# Mutating a nanobody against a pterin pyrophosphokinase

The surface this nanobody covers is a patch of β-strands, with neighboring helices and loops, on 2-amino-4-hydroxy-6-hydroxymethyldihydropteridine pyrophosphokinase from Oceanospirillaceae. All structures and binding verdicts here come from computation, not experiment.

Target: MMNYYLIGLGSNIQPERNITMARKEIAQHVDILNHSPVLINPPCGHTFQFTFHNQILLIHSLQTATDLKAVFEAIEVRLGREAKCPERRFKDRPIDIDILTQANTAKDALSTALKETYNQTIMQDWKIATAY

Starting nanobody: QVQLVESGGGLVQPGGSLRLSCAASGSDFIFQIMGWYRQAPGEQRESVASMSSKGRASYADSVKGRFTISRDNAKNTVALQMNSLKPEDTAVYYCHAFLLLRGGNAEYWGQGTQVTVSS

Co-folded model of the target and the binder:
């Protein structure tokens, strides 16, 4: 049974608020064991003036990955309705919540190679922040 | 140093019961996760049961309804009540704990206790 997950959070609409609220919502359904520092990317392009924030959570849960995905999709929908941006439609998703890995132990979850460059950067920074 | 010490293993007949206990020493912190893994000869180590500090329990399908995990956070102990034991439950059982320290994520393992269910 695989009870440990890495969960990716991403937001470029009210990102401090939405990432904080996402963690609070997620904590109602799972045990959040640790969270990474937030990676902050500068905005790009003239249409969007919003900083992108990314964070990874280490969680523990009894639920299957399928059930967790459904929980996270519901959270994305709720937070998307509350976070509005004039340059975006109201149905845009200002928070993304993704299952990045699942594993039998926390060590195995934390050791799994991640695909996205920003997640790789977070994991590297997370190691430096916790090596202390 | 954090050290996990298991007890309660042994030989039991099919249908019998055993209670495993694990005590942590060397830490004043409550572990975020404590639990049990097992490994039979030639098999991969597998999670059997785990419990968060908030009381959320998890069980492998193969033991659900027969095993009950419990914790005492004040004593930093975890126990596994194993009922209706089967020969397939024969394995070395390992205590496991997860703790977030200021210096990072830490996992700890006990040395293991043998459980043998003799047909």
């Amino acid at each position: 049974m695989m009870n440990y997950y890495l969960i990716g959070l991403g937001s470029n609409i009210q990102p401090e608020r939405n990432i904080t609220m996402a963690r609070k919502e997620i904590a109602q359904h799972v045990d959040i064991l640790n969270h990474s520092p937030v990676l902050i990317n500068p905005p790009c392009g003239h249409t969007f003036q919003f900083t992108f924030h990314n964070q990874i959570l280490l969680i523990h849960s009894l639920q299957t990955a399928t059930d967790l995905k459904a929980v996270f999709e519901a959270i994305e929908v709720r937070l998307g309705r509350e976070a509005k941006c004039p340059e975006r439609r109201f149905k845009d998703r200002p928070i993304d919540i993704d299952i990045l890995t699942q594993a039998n132990t926390a060590k195995d979850a934390l050791s799994t190679a991640l695909k996205e460059t920003y997640n790789q950067t977070i994991m590297q920074d997370w190691k430096i922040a916790t090596a202390y | 140093q954090v050290q996990l010490v298991e007890s309660g293993g042994g030989l039991v007949q099919p249908g019998g019961s055993l209670r495993l206990s694990c005590a942590a020493s060397g830490s004043d912190f409550i572990f975020q996760i404590m639990g049990w893994y097992r490994q039979a000869p030639g098999e991969q180590r597998e999670s059997v049961a785990s419990m968060s500090s908030k009381g959320r329990a998890s069980y492998a399908d193969s033991v659900k309804g027969r095993f009950t995990i419990s914790r005492d956070n004040a004593k930093n102990t975890v126990a596994l009540q194993m009922n209706s034991l089967k020969p397939e439950d024969t394995a070395v059982y390992y205590c496991h704990a997860f703790l977030l320290l200021r210096g990072g994520n830490a996992e700890y393992w006990g040395q293991g206790t043998q459980v043998t269910v003799s047909s």

Numbering runs sequentially along each chain rather than following an antibody scheme. Mutations are always in the nanobody, and each variant is built on the best design so far and compared with it.

## 1. R56Y

R56, in CDR2, forms a salt bridge with target D31, hydrogen-bonds to the backbone of target V30 and packs against both. When R56Y is introduced, predicted binding declines sharply. No reliable pose emerges, plausibly because a neutral tyrosine cannot pair with the aspartate's charge.

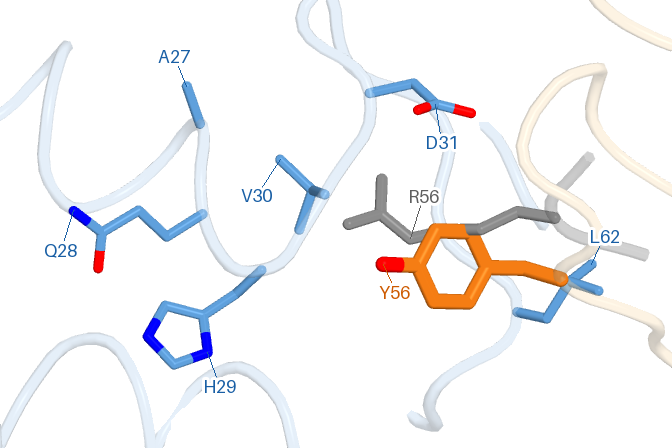
R56Y near target V30 and D31, with the old side chain gray, the new one orange and target residues blue. The close-ups each come from a single predicted structure, whose polar contacts are dashed; a bond that most other predictions lack is treated as absent in the text.

## 2. E107W

E107, in CDR3, hydrogen-bonds to the backbone of target A106 and K107 and rests against A106. All told, the E107W variant is predicted to bind much more weakly. Its placement is uncertain. Those target residues begin a helix, where exposed backbone NH groups typically welcome a carboxylate, and tryptophan offers no equivalent.

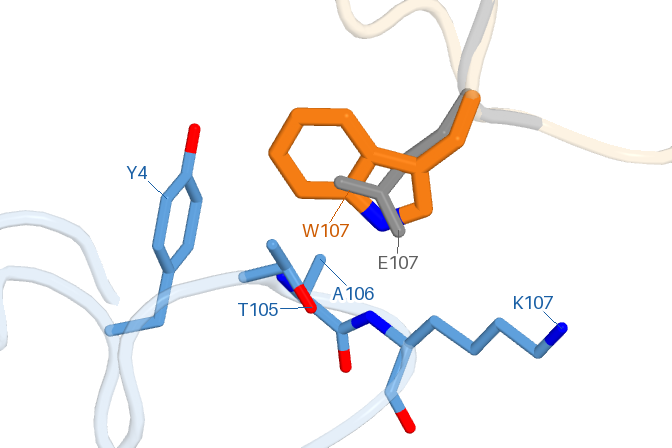
E107W laid onto the earlier design's pose, beside target T105, A106 and K107.

## 3. Q32W

Q32, in CDR1, lies against target L33 and hydrogen-bonds to its backbone. The computed outcome for Q32W is strongly negative for binding. There is no dependable pose, but a bulky indole probably cannot reproduce the amide's bond to the strand.

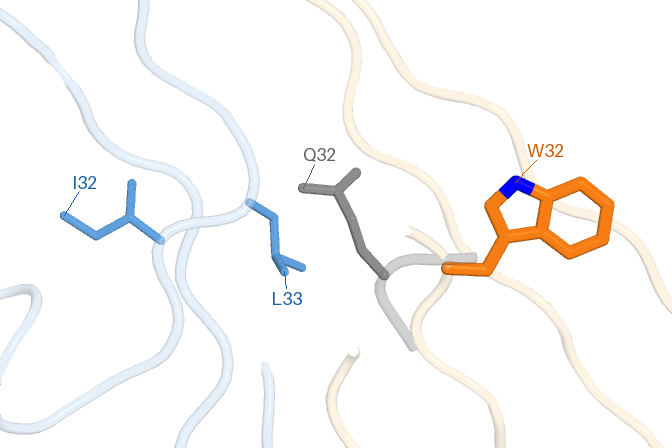
Q32W laid onto the earlier design's pose, beside target I32 and L33.

## 4. G103L

G103, in CDR3, only grazes target T130 and A131. Given G103L, the model would expect diminished binding. The leucine finds no lasting partner, and although nanobody S47 gains a hydrogen bond to target N3, Q32 stops packing against target L33. The loss may therefore reflect a shifted fit.

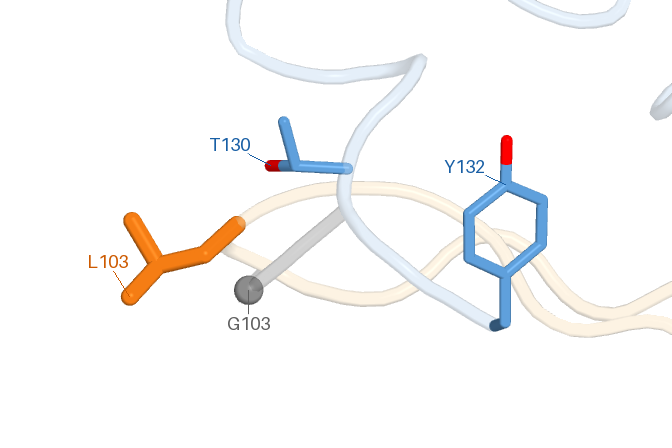
G103L near target T130 and Y132.

## 5. L100W

L100, in CDR3, packs only against target N34. With L100W in place, predicted binding improves. The tryptophan keeps N34 and also reaches target L58, L110, W126 and T130, apparently filling a largely hydrophobic hollow that leucine cannot span. Elsewhere, nanobody S52 now packs against target D31, and nanobody N105 loses its hydrogen bond to target N34. L100W is carried forward.

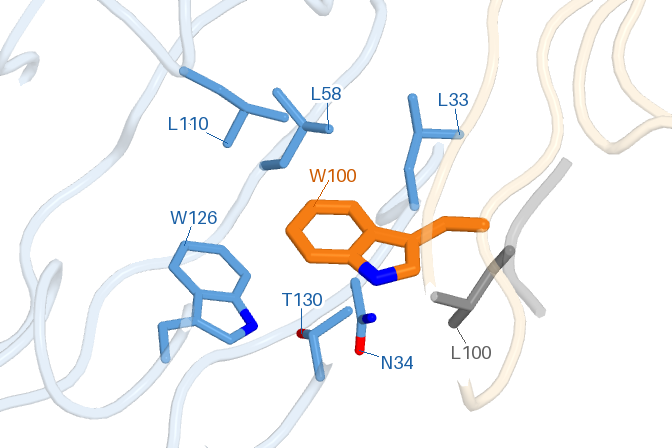
L100W among target N34, L58, L110, W126 and T130.

## 6. F98Y

F98, in CDR3, sits against target L33, L58 and A106. The F98Y variant comes out a far weaker binder in the prediction, with no trustworthy pose. Only a hydroxyl is added, which suggests that this nonpolar site lacks either the room or a hydrogen-bond partner for it.

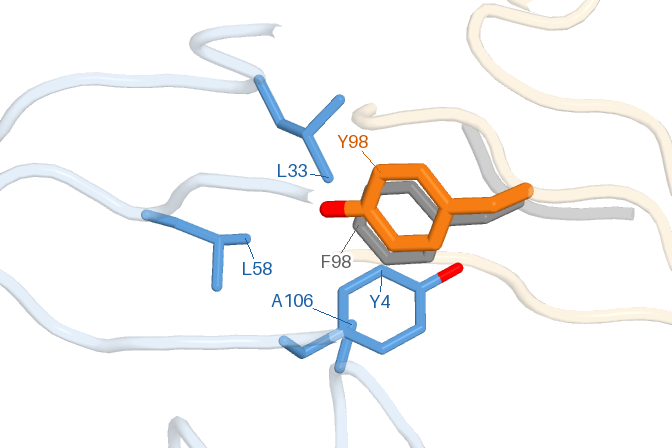
F98Y near target Y4, L33, L58 and A106.

## 7. E107F

E107 still holds the backbone of target A106 and K107. For E107F, the computed result is heavily negative. The nanobody cannot be placed with confidence. Phenylalanine is smaller than tryptophan but has no polar group, so it presumably leaves the same backbone groups unsatisfied.

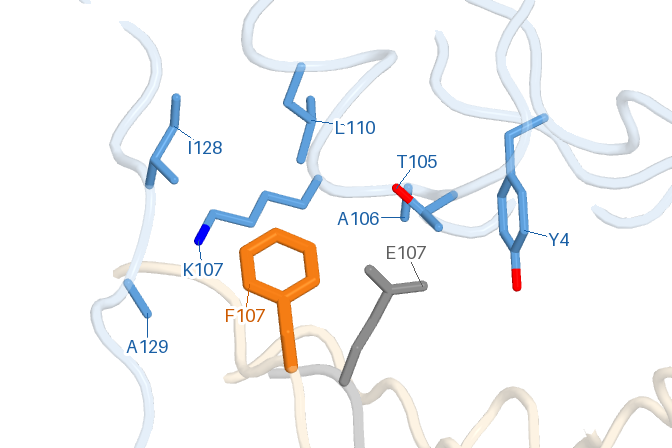
E107F near target T105, A106, K107 and L110.

## 8. E107L

Alongside its backbone bonds, E107 packs against target A106, a contact an aliphatic side chain might also make. Given E107L, expected binding is greatly diminished. The pose is again unsettled. Leucine is close to glutamate in size, which points to the missing carboxylate more than to aromatic bulk.

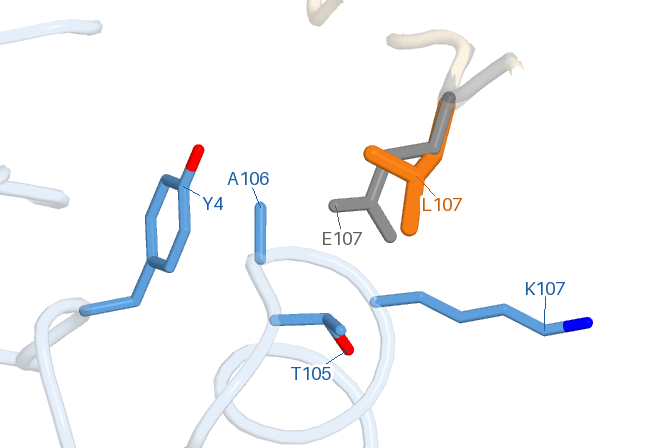
E107L laid onto the earlier design's pose, beside target A106 and K107.

## 9. F98L

F98L puts a smaller hydrophobic side chain where the ring meets target L33, L58 and A106. On making this change, predicted binding falls steeply, and no convincing pose remains. Taken with F98Y, this suggests the site needs both the size of the ring and its nonpolar edge.

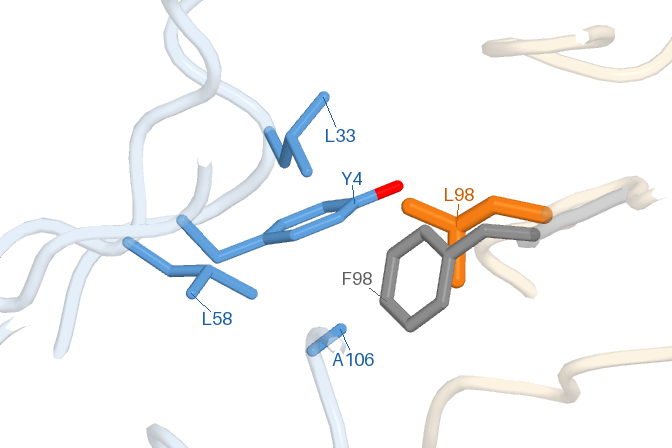
F98L near target L33, L58 and A106.

## 10. G103L with W100 present

In the design carrying W100, G103 just brushes target T130. This time the G103L variant is predicted to bind about the same. The leucine skims target T130, A131 and Y132, probably burying little, while nanobody S52 loses its packing against target D31. The same mutation can evidently fare differently in another background. G103 stays.

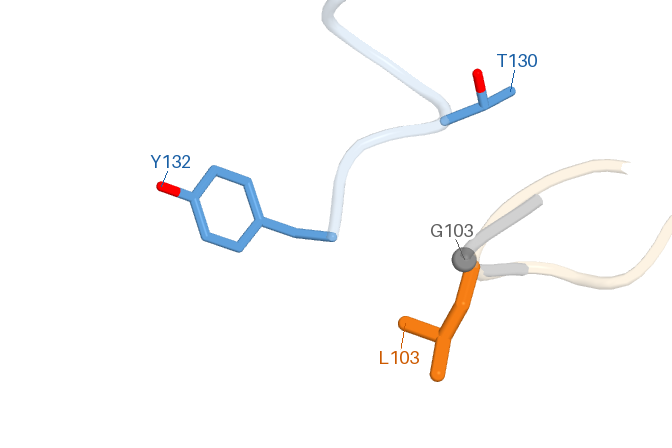
G103L in the W100 design, near target T130 and Y132.

## 11. E107N

E107N offers a neutral polar group to the backbone of target A106 and K107, which the glutamate binds. The computed outcome is strongly negative, with no reliable pose. Polarity alone seems insufficient: asparagine is both shorter and uncharged, and this variant cannot separate the two effects.

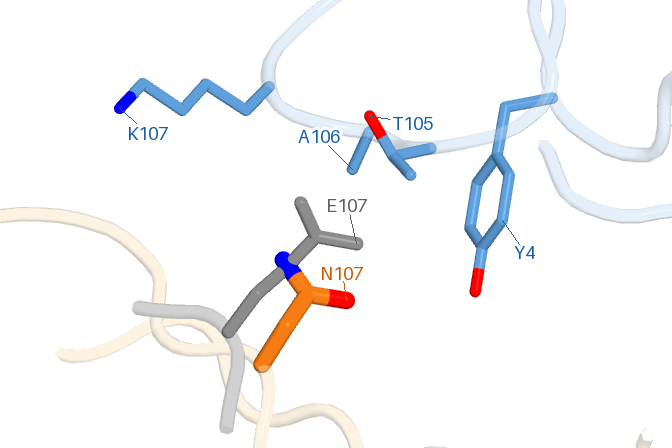
E107N near target T105, A106 and K107.

## 12. G104D

G104, in CDR3, makes only glancing contact with target T130. Given G104D, the model would expect essentially unaltered binding. The aspartate is just as marginal against T130, so its charge likely stays in solvent. G104 is kept.

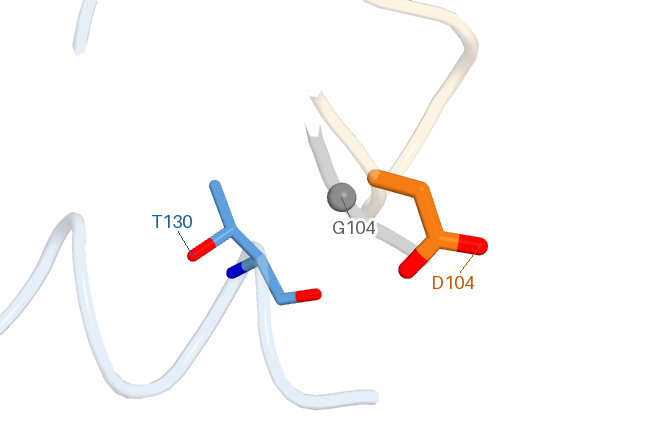
G104D beside target T130.

## 13. Q32I

Q32 provides both packing and a backbone hydrogen bond at target L33. When Q32I is introduced, predicted binding drops a long way, and the placement becomes doubtful. Isoleucine might seem a natural neighbor for leucine, but like tryptophan it lacks the amide, which appears to be what matters.

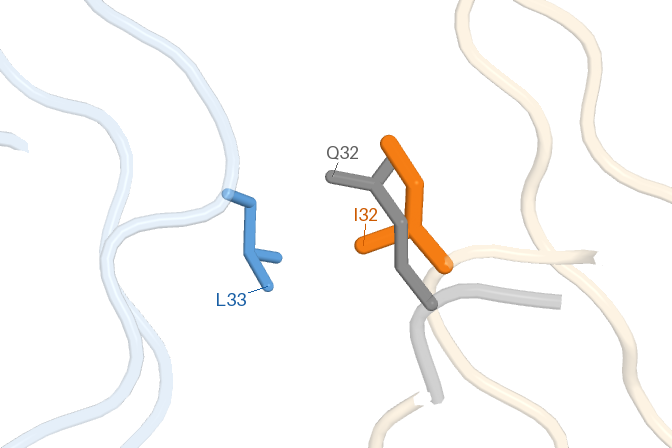
Q32I beside target L33.

## 14. S58M

S58, in CDR2, touches target L62. Overall, the S58M variant is predicted to bind much as before. Methionine spreads over target H60, S61 and L62, but nanobody S52 and R56 lose packing against target D31 and V30, respectively. Gains and losses may cancel, and the mutation is not kept.

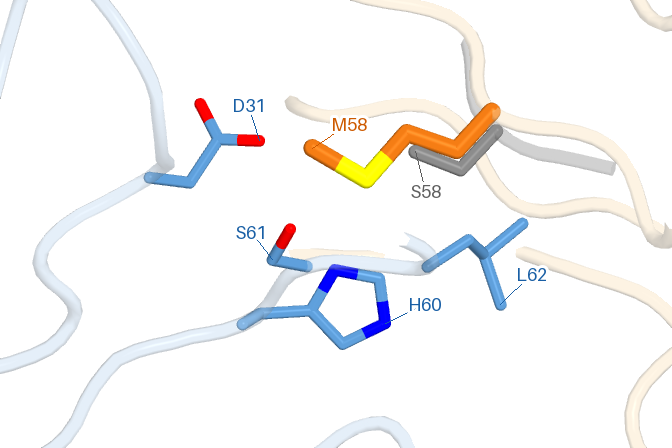
S58M near target D31, H60, S61 and L62.

## 15. N105Y

N105, in CDR3, now makes only faint contact with target L110. The computed outcome for N105Y is positive for binding. Tyrosine packs against target K107 and L110, where a ring can plausibly cover the leucine and the hydrocarbon stretch of the lysine. That seems to outweigh nanobody S52 again losing its packing against target D31. N105Y joins L100W in the best design so far.

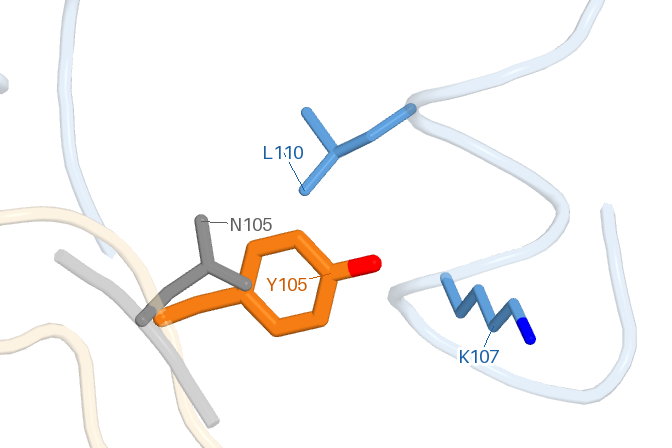
N105Y beside target K107 and L110.

## 16. S58E

S58 still rests against target L62. Given S58E, the model would expect improved binding. The glutamate hydrogen-bonds to target S61 and the backbone of L62 and packs against both, despite lying near the like charge of target D31. Methionine also adds packing here without a predicted gain, so the hydrogen bonds are a likely reason.

The wider interface shifts too, and may contribute. Nanobody I33 and A60 gain packing against target D31 and M1, respectively, and nanobody H96 hydrogen-bonds to target Y4. Nanobody S50 loses its bond to target H60, and R56 no longer packs against target V30 or D31. S58E is carried forward.

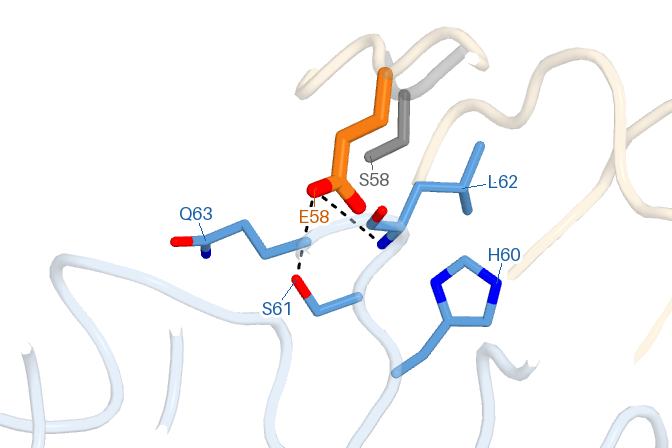
S58E near target H60, S61, L62 and Q63.

## 17. E107V

E107 now packs against target T105 and A106 while keeping its backbone bonds to A106 and K107. With E107V, predicted binding declines. Valine holds no consistent contact with the target, in line with a site that needs the carboxylate. The drop is milder than for the earlier replacements, but the background also differs, so valine is not necessarily the better substitute.

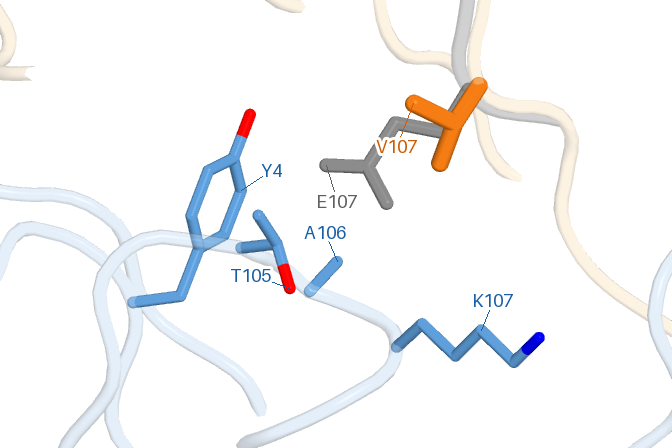
E107V near target T105, A106 and K107.

## The resulting design

The best design overall is S58E/L100W/N105Y. It is predicted to bind far better than the starting nanobody, with a confidently modelled interface.

Final nanobody: QVQLVESGGGLVQPGGSLRLSCAASGSDFIFQIMGWYRQAPGEQRESVASMSSKGRAEYADSVKGRFTISRDNAKNTVALQMNSLKPEDTAVYYCHAFLWLRGGYAEYWGQGTQVTVSS

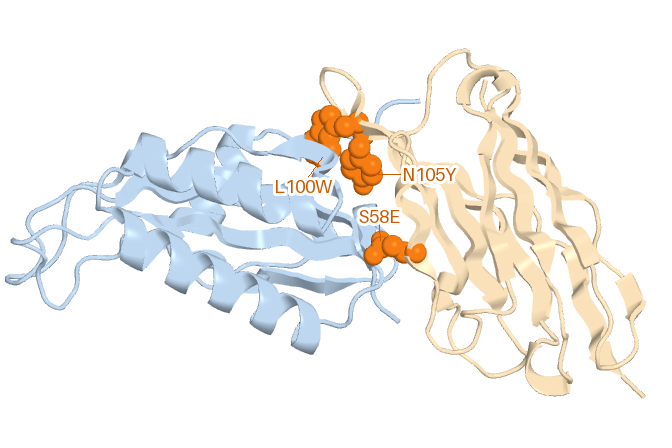
The final complex, with the target pale blue, the nanobody pale orange and the mutated side chains as orange spheres.

## What this target wants

The predictions favor keeping four nanobody anchors. E107 presents a carboxylate to the backbone of target A106 and K107, Q32 offers an amide to the backbone of target L33, and R56 pairs its positive charge with target D31. F98 supplies a plain phenyl ring against target Y4, L33, L58 and A106.

They also favor larger side chains where the starting ones make little contact and have surface within reach. Nanobody position 100 suits tryptophan against target L58, L110 and W126. Position 105 suits tyrosine against target K107 and L110, and in the final model it also reaches target I128 to A131, partly through backbone hydrogen bonds. Position 58 suits a glutamate that can hydrogen-bond to target S61 and L62.

The predictions argue against trading polar anchors for hydrophobic bulk, replacing nanobody E107 with a shorter neutral amide, or shrinking F98 or giving it a hydroxyl. Leucine at nanobody position 103 and aspartate at 104 hardly engage the target and bring no predicted benefit.